Minibinder variants against an Acinetobacter DUF1788 protein

The target was a DUF1788 domain-containing protein from Acinetobacter.

Target sequence: MSVIDDRLSLIFERLNNEKFLKNKSLSNDMPYWVFDYNPEDELIVRDFLLKKLVPRFSKESLNFHVIDLYDVMLSMLESRNLLERTYSLELSKGFDLLKKTMDSVLEQKKVASYIVDHFLHDTPSFIILHGVGSCFPYIKAPALLNALHGVTGFTPVLLFFPGSYDGNKFETLNIIEPDPYYRAFRLVPEKTSSELKTLNIEI

Starting binder sequence: SFREFVEFHARIEQIFRDVEESDDMDGVLRAVDEAEEDLRKIDVSPYERVILQAFVDFARQEARKKKRAMQ

Predicted complex (target, then binder):
Amino acid sequence: MSVIDDRLSLIFERLNNEKFLKNKSLSNDMPYWVFDYNPEDELIVRDFLLKKLVPRFSKESLNFHVIDLYDVMLSMLESRNLLERTYSLELSKGFDLLKKTMDSVLEQKKVASYIVDHFLHDTPSFIILHGVGSCFPYIKAPALLNALHGVTGFTPVLLFFPGSYDGNKFETLNIIEPDPYYRAFRLVPEKTSSELKTLNIEI
Amino acid sequence: SFREFVEFHARIEQIFRDVEESDDMDGVLRAVDEAEEDLRKIDVSPYERVILQAFVDFARQEARKKKRAMQ
């Protein structure tokens, strides 16, 4: 099995761990978790999420949501008729107004409010965010997580992140300038076969 | 335009599904090559182009890996 397959295999049991679901050994003010992965593994990760992880949680979880941030972005733009306005504004030389409108609609606080309004009203056990790579530069992981602070309450949040997160900074797609963020835990910090072999003795 | 970005992104997502579900990886690789040629023709921002090209490259890499595994 590849390193990514081994890392993915740890997700289910770690999400059921007391540290994630109950916040027992974590501060009650930091329920944010990251699973980072090499962007080259995007399809393997999407397949695991939809075909392995979701079905397993459906059997065991009372309530949870898997949120495609790209779908969120499109829904927010469609609710503002922005696609039609983009066409009209480009024809009328309204580029600056269009850009200002796009920046306003996709402001990270508004994206966070959308998530809270649509997915947290039923008090889920946790939520999973994915698809952030398709949202760059309109939705960025550090800005989104900062905007979610204090509005998700005690609901654990797991971000699937194509790139690198080392506990201090995000590097989107491993090609975008590092962006600092200190307030999330790494769900599967193991990155090499050696690290994974060591952990198999303890798990 | 942003509309062209959205439409191309949907096309790439279908190719991602085909990589997982199809047993004809030569057909998938042709679809990837056609998508890459069409990407040069659409009018998207520099960031959008980098993202779309990266996804085309991910799909090609995974289709090639799967084709080798089927051999």

All structures and changes in binding described here were predicted by computation, and none was measured.

The first round made the binder mutation R3Q, which was expected to hurt binding. R3, in helix 1, had only grazed the target's E84, but the glutamine found no lasting partner and the binder took up a different pose. The positive charge may have helped orient the helix, though so light a contact was thin evidence. The starting design remained the parent sequence.

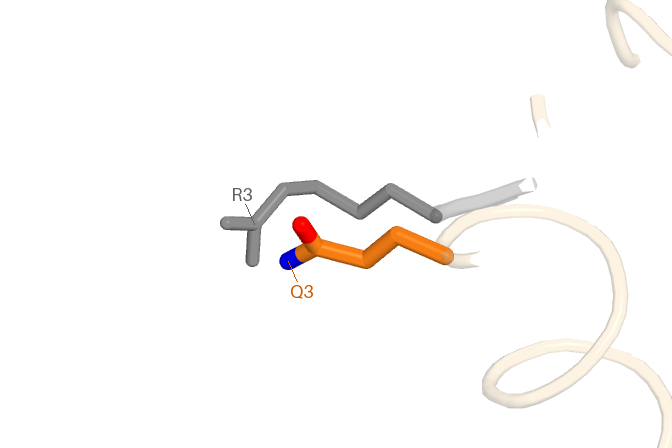
R3Q, with the old binder overlaid on the new pose and no target residue near enough to draw; close-ups show the old side chain in gray, the new in orange and any target residues in blue. Each close-up shows one of several predicted models, with close polar atoms joined by dashes; a bond that most other predictions lack is treated as absent in the text.

F2L, also in helix 1, was expected to hurt badly. The phenylalanine had nestled among the target's hydrophobic M73, L77, L83 and M102, whereas with leucine the binder could not be placed reliably. A smaller aliphatic side chain probably could not fill this pocket as the ring did, and F2 stayed.

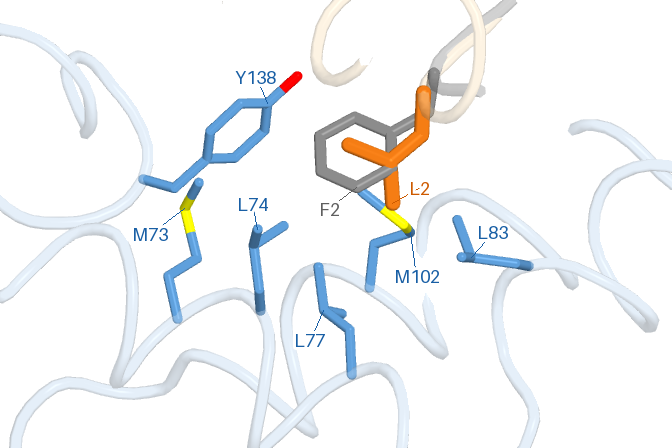
F2L overlaid on the earlier pose, with target residues M73, L74, L77, L83, M102 and Y138.

In helix 3, E48Q was expected to help. The glutamate had brushed the target's Y138, and the glutamine touched its F136 just as lightly. Elsewhere, binder Y47 gained packing against target L173 and I175, and binder A54 against target E40, while binder H9 stopped packing on target S134. Removing a charge may have let helix 3 settle closer to a largely hydrophobic surface. Q48 entered the parent sequence.

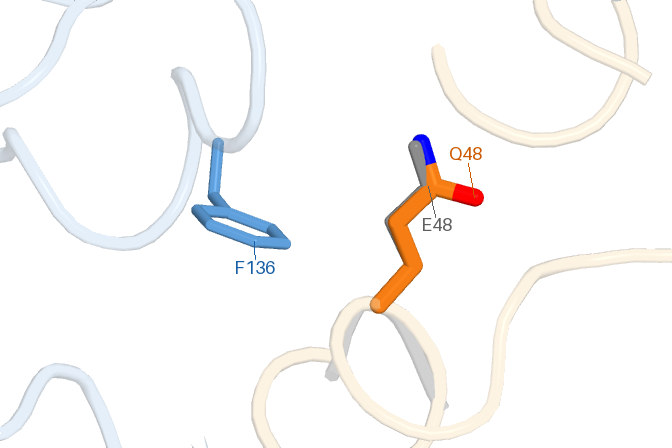
E48Q beside target F136, with the old binder overlaid on the new pose.

Round four brought F16L in helix 1, and it was expected to help a great deal. The ring had rested on the target's L43, whereas leucine only skimmed L43 and R46, and the hydrogen bond from binder H9 to target S134 disappeared. Since less contact went with better predicted binding, the ring may have been too bulky for the binder to seat well. L16 was carried forward.

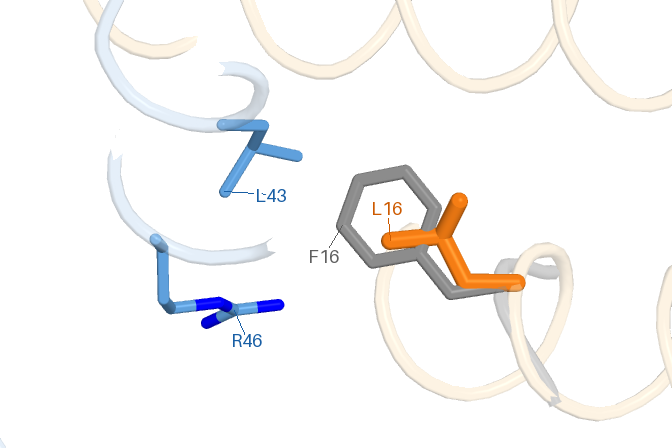
F16L with target residues L43 and R46.

At the binder's N-terminus, S1L was expected to hurt. Serine had scarcely reached the target's E90, while leucine made a backbone hydrogen bond to it and packed against target F95. However, binder E4 now lay close to that same glutamate, and repulsion between the acids may have outweighed the new contacts. The parent sequence kept S1.

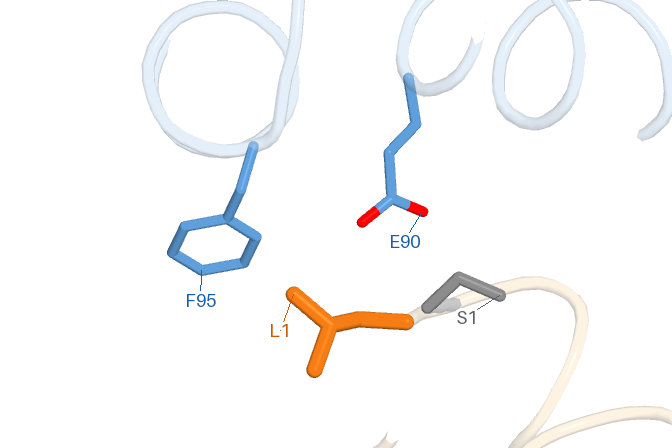
S1L with target residues E90 and F95.

The next mutation, H9T in helix 1, was also expected to hurt and was set aside. Histidine and threonine both lay against the target's Y70, and binder V50 gained a contact with target P39, so the contacts did not explain the loss. A flat imidazole may simply have suited the tyrosine better.

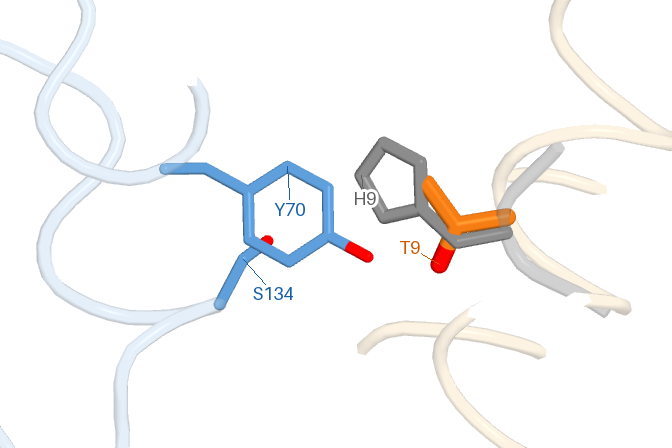
H9T with target residues Y70 and S134.

Y47F, which removed a hydroxyl from helix 3, was expected to help. Tyrosine had packed against the target's F136, L173 and I176. Phenylalanine gave up I176, kept the others and added P39, G133, P162 and T172, plausibly because the ring could sit deeper without a polar group to bury. Binder F2 also gained target T86, and binder V50 gained target P39 and E40, while binder F55 left target E42. F47 joined L16 and Q48 in the parent sequence.

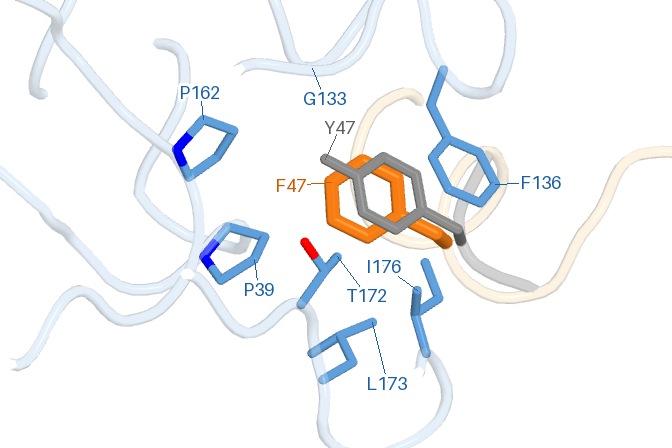
Y47F with target residues P39, G133, F136, P162, T172, L173 and I176.

In round eight, F2I was expected to hurt severely. Isoleucine kept the backbone hydrogen bond to the target's E90 and the packing on its Y87, L98, M102 and Y138, but lost M73, L77, L83 and T86. Binder F47 also slipped off target P162, and binder H9 regained its hydrogen bond to target S134. The shorter, branched side chain apparently filled only part of the pocket, and F2 was retained.

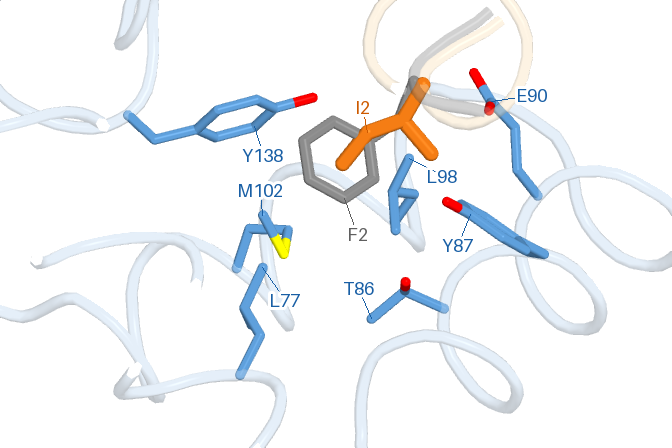
F2I with target residues L77, T86, Y87, E90, L98, M102 and Y138.

L16I was expected to make little difference. Leucine had lightly touched the target's L43 and R46, and isoleucine grazed only L43, while binder F47 lost target L173. Branching seemed unimportant at so loose a contact, and the parent sequence kept leucine.

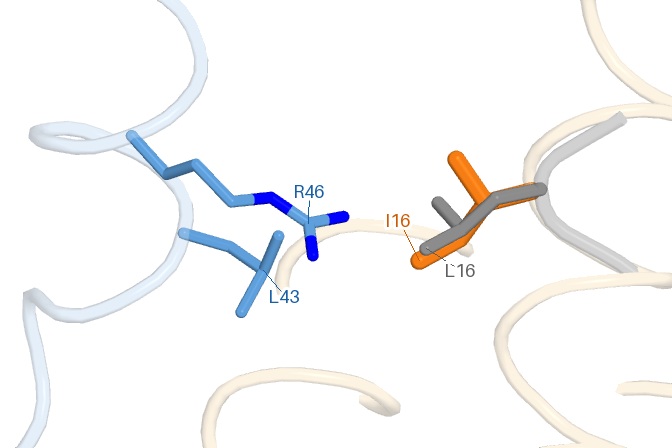
L16I with target residues L43 and R46.

Back in helix 3, F55H was expected neither to help nor to hurt. Histidine leaned on the target's L43 as phenylalanine had, and binder V6 picked up target L74. A smaller, more polar ring appeared adequate here, but the mutation was not kept.

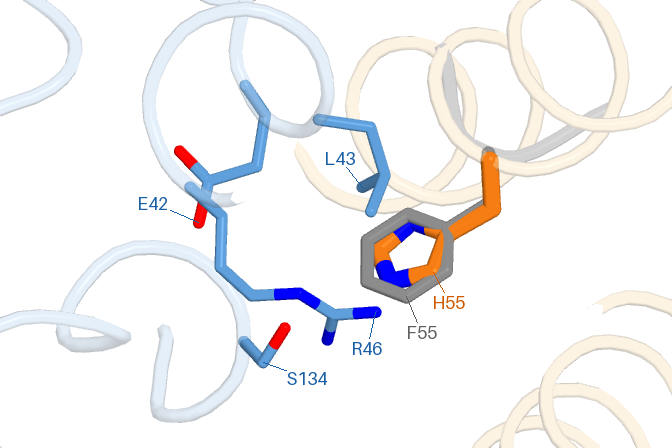
F55H with target residues E42, L43, R46 and S134.

F55Y likewise left predicted binding about where it was. Tyrosine preserved the packing on the target's L43, and its hydroxyl brought no new contact, suggesting that the ring's edge had room for a polar group. F55 stayed.

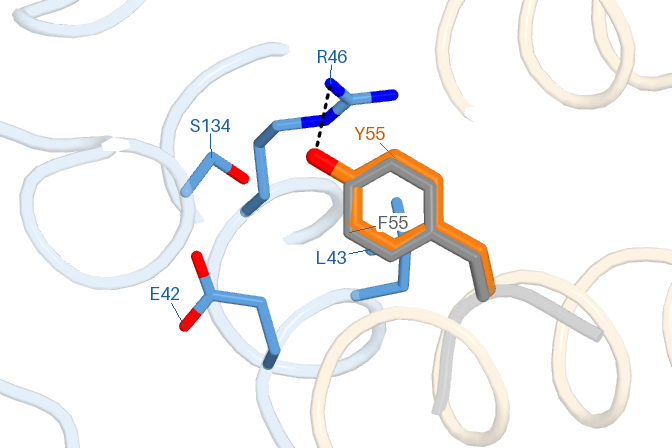
F55Y with target residues E42, L43, R46 and S134.

Shortening an acid in helix 1 with E20D was expected to be neutral. Glutamate had formed a salt bridge with the target's K51, which aspartate hardly reached, and binder V6 gained packing on target L74. The bridge was perhaps worth little, as is common where water competes for the charges. The parent sequence was unchanged.

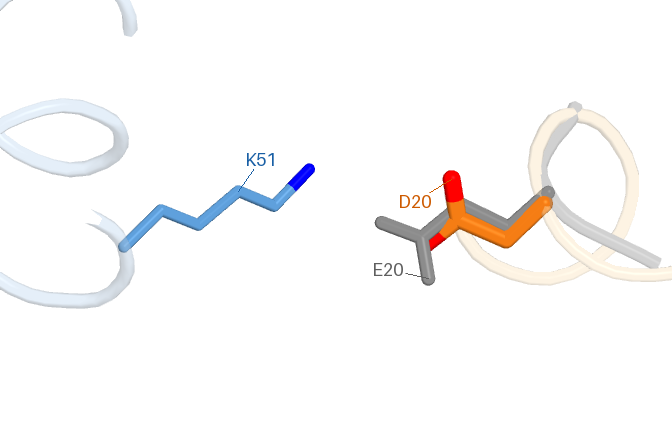
E20D with target residue K51.

Round thirteen made the reversion L16F, which was expected to hurt greatly. Leucine's light touch on the target's L43 and R46 gave way to ring packing on L43. Binder H9 again hydrogen-bonded to target S134, and binder V6 and F55 gained target L74 and E42 respectively, but binder F2 lost target T86. As in round four, the ring seemed to impose a poorer overall fit despite the added contacts. L16 was kept.

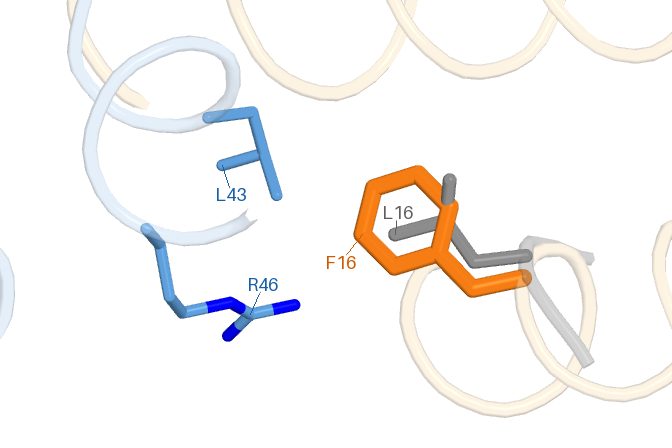
L16F with target residues L43 and R46.

F58N, in helix 3, was expected to hurt. Phenylalanine had spread across the target's L43, I44 and D47, while asparagine reached only L43. Binder H9 gained the hydrogen bond to target S134 and binder F55 packed on target E42, but these apparently did not make up for the broad nonpolar face of the ring. The mutation was dropped.

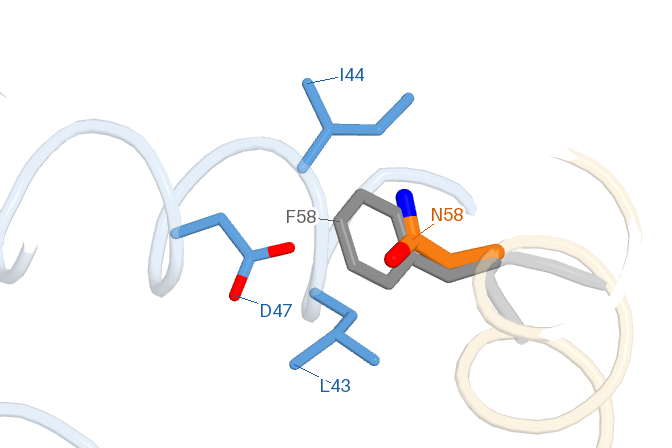
F58N with target residues L43, I44 and D47.

F2D was expected to hurt heavily and was also discarded. Phenylalanine's packing throughout the pocket and its backbone hydrogen bond to the target's E90 were gone, aspartate held no persistent contact, and the binder moved to another pose. A small, charged side chain was presumably too costly to bury among hydrophobic residues.

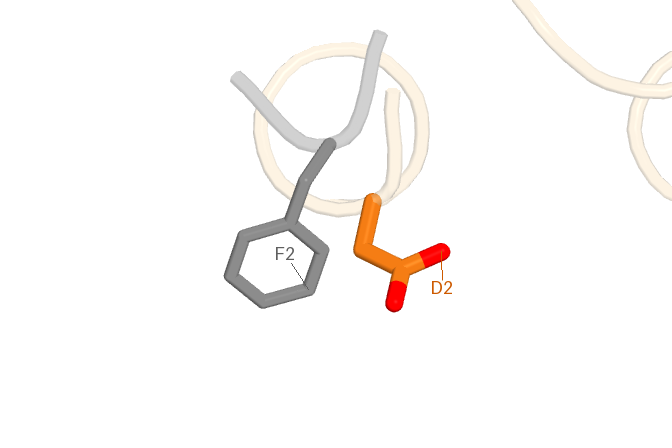
F2D, with the old binder overlaid on the new pose and no target residue near enough to draw.

The best design overall carried F16L, Y47F and E48Q, and was predicted to bind far better than the start, with a confidently modelled interface.

Final binder sequence: SFREFVEFHARIEQILRDVEESDDMDGVLRAVDEAEEDLRKIDVSPFQRVILQAFVDFARQEARKKKRAMQ

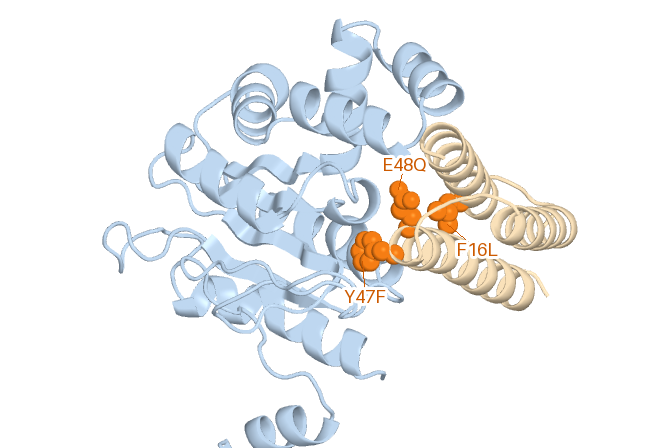
The whole final complex, with the target in pale blue, the binder in pale orange and the side chains changed by F16L, Y47F and E48Q as orange spheres.

Taken together, the predictions favored a binder held by phenylalanines on helices 1 and 3. Position 2 needed its ring in the target pocket lined by M73, L77, L83, Y87, L98 and M102, where leucine, isoleucine and aspartate all fared far worse. Position 47 favored phenylalanine over tyrosine against the target loops around F136, P162 and L173, and position 58 favored it over asparagine on the target's L43, I44 and D47.

Around these anchors, the predictions preferred leucine or isoleucine at binder position 16, neutral glutamine over glutamate at 48, histidine over threonine at 9 and arginine over glutamine at 3. In the final model, binder Q48 hydrogen-bonded to the backbone of target F136, and binder H9 and R3 lay against target Y70 and Y87 respectively. Position 55 accepted every ring tried, and position 20 either acid. The changes to avoid were shrinking the anchors at 2 and 58, placing a bulky ring at 16 and putting leucine at 1, even though those last two added contacts.